A helical minibinder against a bacterial pyrophosphokinase

The site on this target, bacterial 2-amino-4-hydroxy-6-hydroxymethyldihydropteridine pyrophosphokinase, posed a problem of mixed chemistry. Its helices presented aliphatic side chains among charged and polar ones, and beside them ran a glycine-rich loop offering much exposed backbone. A binder had to cover the nonpolar surface without stranding the polar groups around it.

The target sequence was: MPRAAIALGSNLDDRKKNLDEAARLLQTVGEVTNISSWIETDPVGYTDQPKFLNGVAILETELKPWDLMQALLNIEHLMGRDRSGGIPKGPRLIDMDILLYDGEIVQKHDLTIPHPELANRAFVLEPLAQVAGDWVEPKSGSTVRQLLEKLTANIEAAS

The starting design, a 63-residue minibinder, was: NEKYKEIKAALREAIKYLKRRIKKYDKKKDLSEDERRDRRFLKPFAKFLKRRLRRVERAEAEQ

This is the structural model for those sequences.
Amino acid sequence: MPRAAIALGSNLDDRKKNLDEAARLLQTVGEVTNISSWIETDPVGYTDQPKFLNGVAILETELKPWDLMQALLNIEHLMGRDRSGGIPKGPRLIDMDILLYDGEIVQKHDLTIPHPELANRAFVLEPLAQVAGDWVEPKSGSTVRQLLEKLTANIEAAS
Amino acid sequence: NEKYKEIKAALREAIKYLKRRIKKYDKKKDLSEDERRDRRFLKPFAKFLKRRLRRVERAEAEQ
Repeated sequence: MPRAAIALGSNLDDRKKNLDEAARLLQTVGEVTNISSWIETDPVGYTDQPKFLNGVAILETELKPWDLMQALLNIEHLMGRDRSGGIPKGPRLIDMDILLYDGEIVQKHDLTIPHPELANRAFVLEPLAQVAGDWVEPKSGSTVRQLLEKLTANIEAAS
Repeated sequence: NEKYKEIKAALREAIKYLKRRIKKYDKKKDLSEDERRDRRFLKPFAKFLKRRLRRVERAEAEQ
């Protein structure tokens, strides 16, 4: 059974409720075997936005990477249906991304695994390390824990 | 037991939403290329969710 790491983020309405609902709906496409704590983070770039809550869920799923991405988009659209009047491409209360999918490397214009920003985002690596610190990132050969340590060291050196 | 109830409820909600989206596409006379690709994904995905619901119901009954 393939194992995927799913990043979750929300900065709209009741953020904790949105994350809990997204985790509940992830159960439709596999078994959620572990969920990190939700951590509060500043928005990337434009700081005049509400703060995010972020976390990671570990999902065992039969869905292949492309179908899993489409399923995550469907969950996002389902959760946003009341705000957009049921329009699939309307506003979303939740963002979900595939971080890792077993040891696979996927390079397509609409899907990149490992996630291209994985090594650069503490708000992803911190919760991911809580639940999958020993998971080997296939491009670098580093574990998630090692990626987090490297990122933390780089931040401290720059301050 | 509460785990099975939660999963079944989530599956029923997702299946209902997918059926509604499929019905909307089936009623439209002219679909865009994006809409055709979406519809092409939705039908097999709805079948996947229904099969998963049956597996969960079977697992619950075997408890």

No experiment supports what follows: the structures and binding outcomes were all computed. Each variant was compared with the baseline, the best design up to that point, and every replacement was in the binder.

The first variant was L49->R, in the second helix, where the leucine rested against target T28. Bearing this replacement, the binder was predicted to bind far less strongly. No reliable bound arrangement emerged, perhaps because a long, charged side chain was poorly accommodated where a compact hydrocarbon had sat.

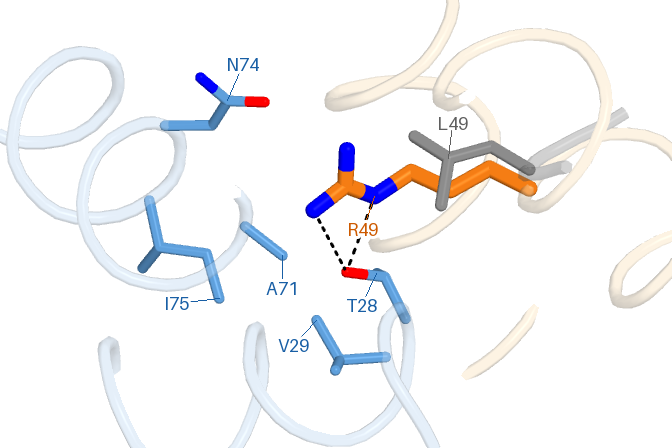
L49->R is shown near target T28, V29 and N74, with the old side chain gray, the new one orange and target residues blue. Throughout, dashed lines are the polar contacts of just the one model drawn; a bond that most other predictions lack is treated as absent in the text.

L49->F put an aromatic ring in place of the same contact with target T28. Under this replacement, predicted binding was much worse. The phenylalanine reached target T28 and V29, but binder F45 lost target V29 and N74 and picked up Q70. The ring may have crowded its neighbor, suggesting that shape mattered here as well as hydrophobicity.

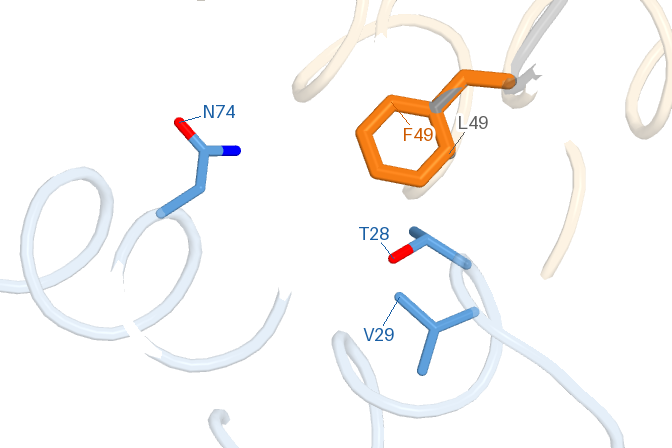
L49->F is shown with target T28, V29 and N74.

R52->P replaced a second-helix arginine that hydrogen-bonded to the backbone of target Q27, T28 and G30 and lay against G30. Computed affinity fell far below the baseline, and the binder had no dependable pose. Proline cannot donate those hydrogen bonds and also disrupts helices, so either effect could have been responsible.

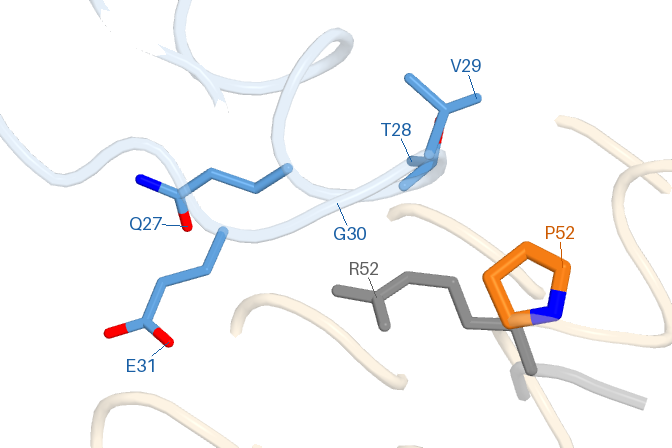
R52->P is shown beside the target stretch from Q27 to E31.

The next variant combined A10->E with L49->I. The alanine, in the first helix, grazed target R24, L25 and T28, while the leucine contacted T28. The pair was expected to weaken binding greatly. With no credible complex to inspect, the cost could not be divided between a carboxylate in close quarters and a beta-branched side chain at position 49.

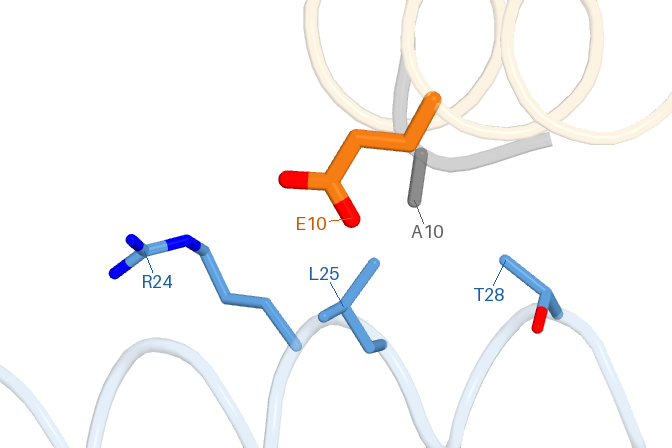
A10->E is shown with target R24, L25 and T28.

A10->W changed only that alanine, with its light touch on target R24, L25 and T28. With tryptophan there, the binder was predicted to hold the target far more weakly. Its placement became uncertain, and the likeliest reading was that the indole needed more room than the position offered.

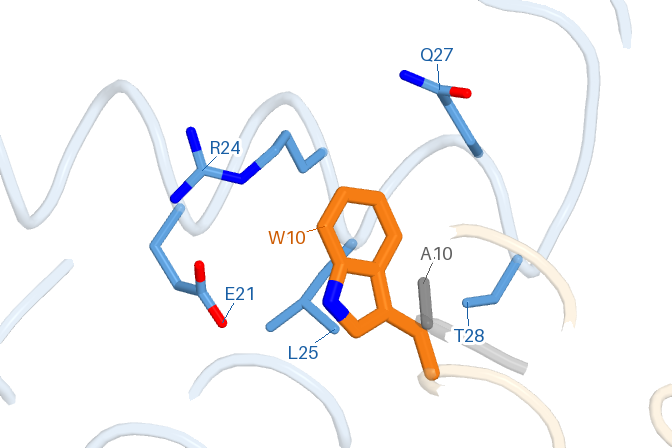
A10->W is shown among target E21, R24, L25, Q27 and T28.

R20->I was then paired with F48->Q. The first-helix arginine sat near the like charge of target R81, and the second-helix phenylalanine covered target V29 and L63. Under these replacements, modelled binding was much worse. I20 found no lasting contact, and Q48 only brushed target L63. Binder A14 gained target T28, but binder F45 lost target V29 and the salt bridge from binder R55 to target E62 disappeared. Putting an amide over a hydrophobic patch was a plausible cause, although neither replacement was tested alone.

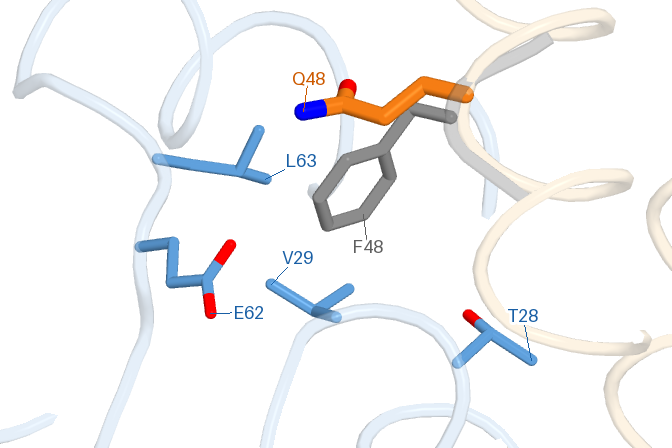
F48->Q is shown with target T28, V29, E62 and L63.

I7->Y came together with R52->V. The isoleucine, in the first helix, leaned on target Q27, and the arginine bonded to the target backbone at Q27, T28 and G30. Predicted affinity was sharply diminished against the baseline, and no convincing pose remained. Valine could not supply the arginine's hydrogen bonds, but the bulkier tyrosine may also have interfered.

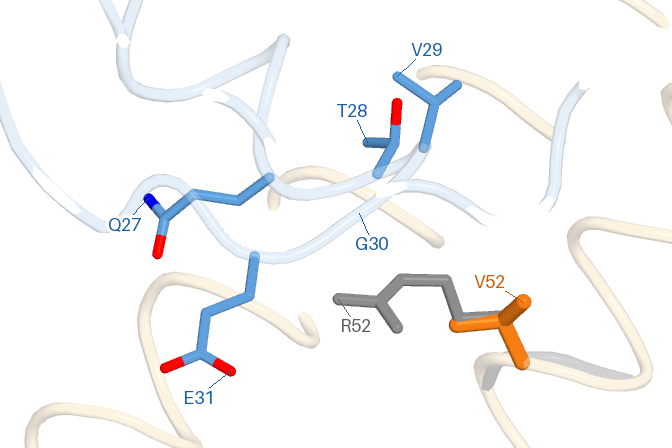
R52->V is shown near target Q27 to E31, with the variant superimposed on the earlier design's pose.

Another variant joined K24->Y with E57->K. The lysine, in the first helix, just reached target G86, and the glutamate, in the second, had no persistent target contact. The pair was expected to improve binding, and it became the baseline. Y24 lay against target S84, G85 and G86, while K57 stayed clear of the target. Binder Y17 gained a hydrogen bond to the backbone of target H77, and binder R20 bonded to the backbone of target D82 and touched S84. A flat ring suits a glycine-rich loop, where few side chains obstruct the approach, so the tyrosine was the more obvious explanation. An indirect contribution from K57 could not be excluded.

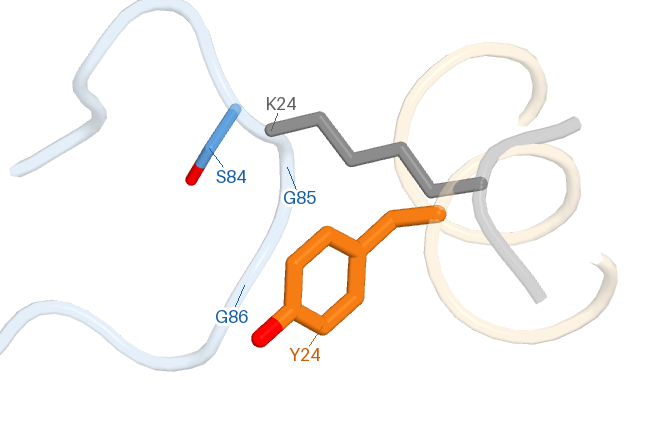
K24->Y is shown with target S84, G85 and G86.

E6->M replaced a first-helix glutamate that lay against target R24. Bearing methionine, the binder was predicted to bind about as strongly as the baseline, which was kept. M6 touched the same arginine, suggesting that this contact did not depend on a negative charge.

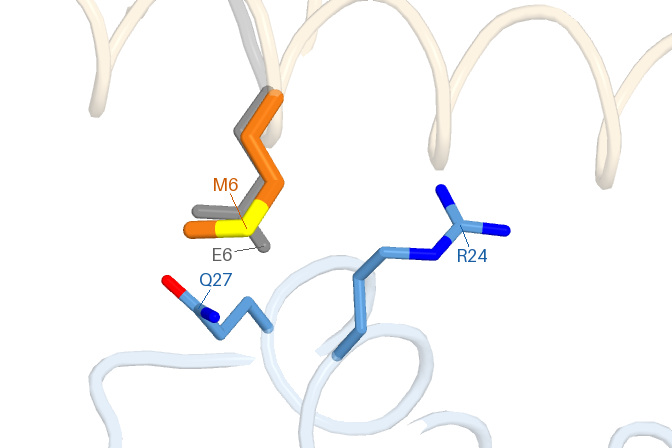
E6->M is shown with target R24 and Q27.

R20->Q and R52->N exchanged two arginines for amides. Binder R20, still close to target R81, bonded to the backbone of target D82 and touched S84 and G85. Binder R52 bonded to the backbone of target Q27, T28 and G30. Under this pair, computed binding was essentially unaffected, and the baseline stood. Q20 hydrogen-bonded to the backbone of target R83 and touched G85, and N52 kept the bond to target T28, although binder R21 lost its bonds to target H77 and G85. Amides can donate hydrogen bonds to backbone carbonyls, which probably let them stand in for the arginines.

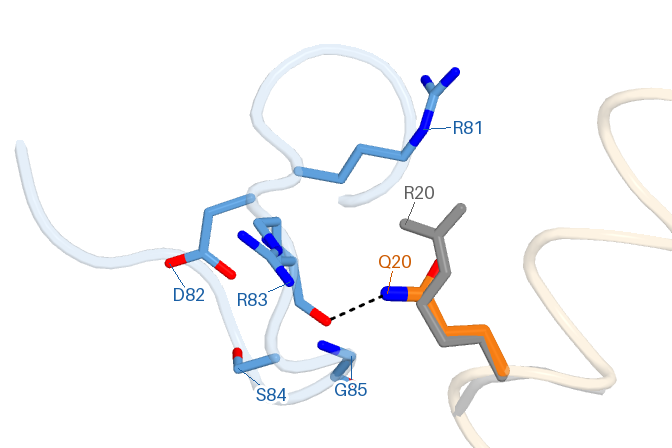
R20->Q is shown beside the target loop from R81 to G85.

F48->I was combined with R52->T. The phenylalanine contacted target V29, E62 and L63, and the arginine held the target backbone at Q27, T28 and G30. Modelled affinity dropped far below the baseline, leaving no trustworthy pose. Both new side chains were shorter and beta-branched, so they may have fallen short of their partners or weakened the helix. Their separate effects were unknown.

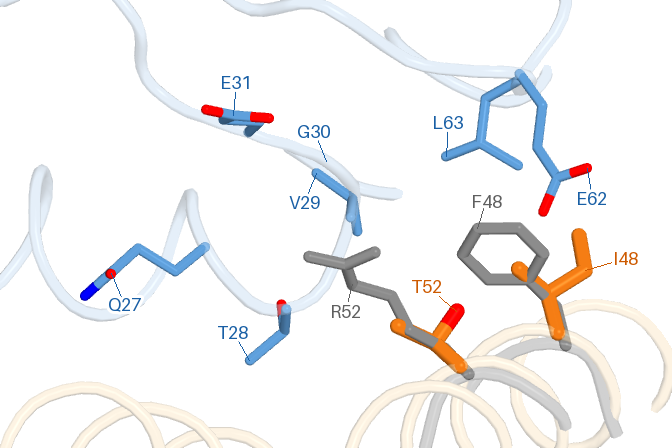
F48->I and R52->T are shown near target Q27 to E31, E62 and L63, with the variant superimposed on the earlier design's pose.

P44->F replaced a proline in the second helix that made no consistent contact with the target. This was expected to improve binding, and it was carried into the baseline alongside Y24 and K57. F44 settled against target L63 and D67, extending the aromatic face formed by binder F41, F45 and F48. Some contacts elsewhere lapsed: binder R21 with target H77, binder Y24 with target S84, and binder R37 with target W66. The newly covered surface presumably outweighed them, and removing a proline may also have steadied the helix.

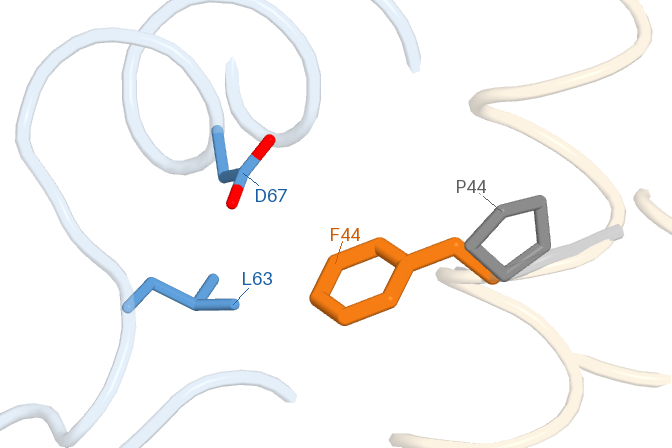
P44->F is shown with target L63 and D67.

A10->L returned to the alanine that skimmed target R24, L25 and T28. With leucine there, the binder was predicted to bind with roughly unchanged strength, and the replacement was not kept. L10 rested on target R24, whose salt bridge passed from binder E13 to binder E6, and binder F41 gained target W66. The position apparently had room for a moderate aliphatic side chain, but the result looked like an even trade of contacts.

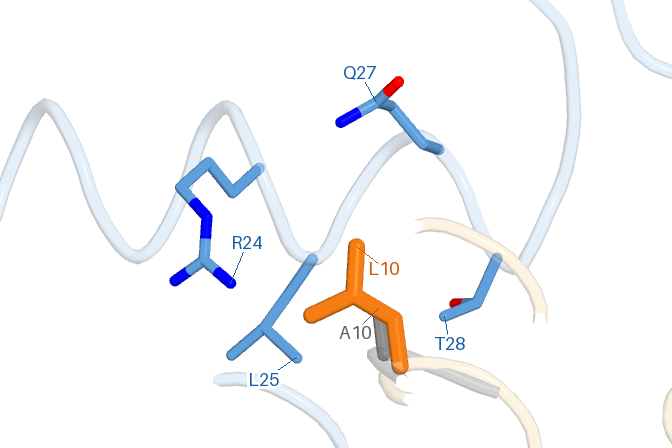
A10->L is shown with target R24, L25, Q27 and T28.

K3->H altered a lysine near the start of the first helix that had no regular partner on the target. Under this replacement, predicted binding was about the same, so the baseline remained. The histidine only grazed target Q27, probably too peripheral a contact to matter.

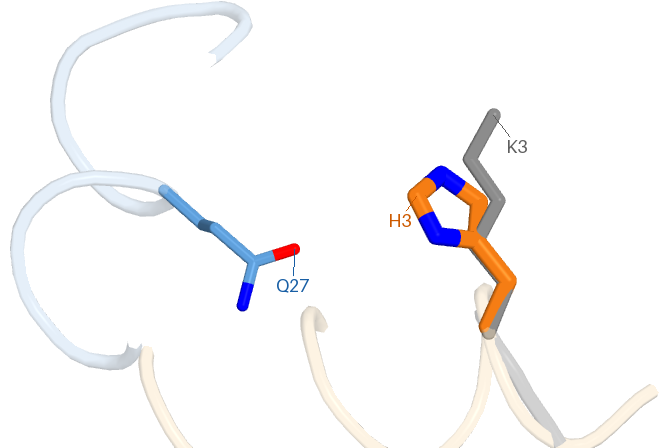
K3->H is shown with target Q27.

E13->L was made together with F41->S. The first-helix glutamate formed salt bridges with target R24 and R81, despite lying near target E21, and the second-helix phenylalanine covered target D67, Q70 and A71. Computed affinity was greatly reduced from the baseline. L13 contacted target L78, while S41 scarcely reached target Q70. Binder F45 shifted from target V29 and N74 to L63 and D67, and binder Y17 gained a hydrogen bond to target H77. Losing either the charge pairing or the aromatic cover could have explained the decline, and this variant did not separate them.

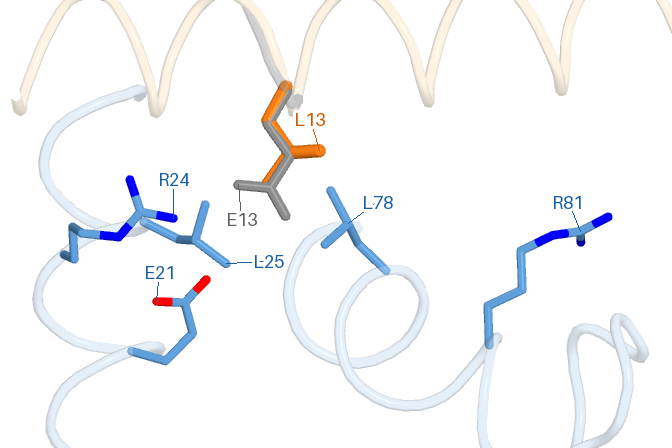
E13->L is shown with target E21, R24, L25, L78 and R81.

E6->M was tried again on the baseline containing F44, where the glutamate made only a glancing contact with target R24. It was expected to leave binding much as it was, and it was not adopted. The methionine lay more fully against that arginine, but this edge of the interface again seemed indifferent to the exchange.

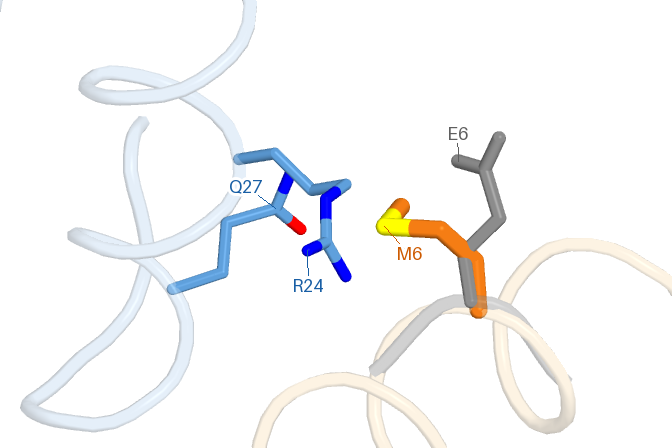
E6->M is shown on the F44-containing design with target R24 and Q27.

The best design overall carried K24->Y, P44->F and E57->K. It was predicted to bind far better than the starting design, and its interface was modelled with confidence.

Its sequence was: NEKYKEIKAALREAIKYLKRRIKYYDKKKDLSEDERRDRRFLKFFAKFLKRRLRRVKRAEAEQ

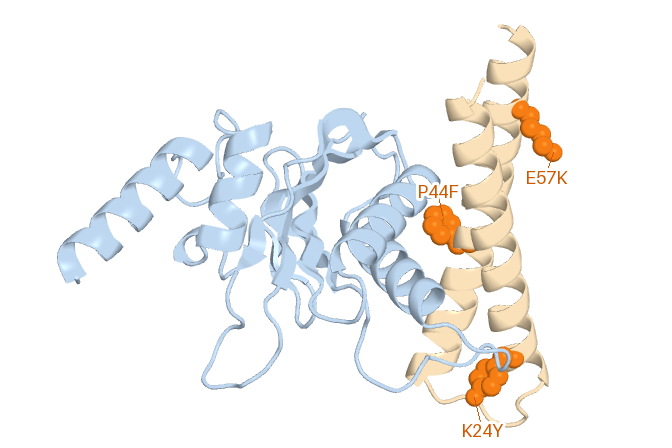
The whole final complex is shown with the target pale blue, the binder pale orange and the side chains that differ from the start as orange spheres.

Taken together, the predictions favored a broad aromatic face on the binder's second helix, with F41, F44, F45 and F48 covering target V29, L63, D67, Q70, A71 and N74. Leucine was preferred at binder position 49, against target T28. Position 52 appeared to need a hydrogen-bond donor able to reach the target backbone around T28, either arginine or, as tested alongside Q20, asparagine.

On the first helix, the favored design set I7 and L11 against target Q27 and T28, E13 between target R24 and R81, and Y17 across target N74, H77, L78 and R81. It met the glycine-rich loop with a polar donor at binder position 20 and a tyrosine at 24, the latter only ever introduced with K57. The replacements tried at binder positions 3 and 6 mattered little, and position 10 accepted alanine or leucine.

The predictions argued against tryptophan at binder position 10, arginine or phenylalanine at 49, and proline at 52. With less certainty, because the evidence came from paired replacements, they also disfavored shrinking F41 or F48, removing the charge of E13, and placing a short, beta-branched residue at 52.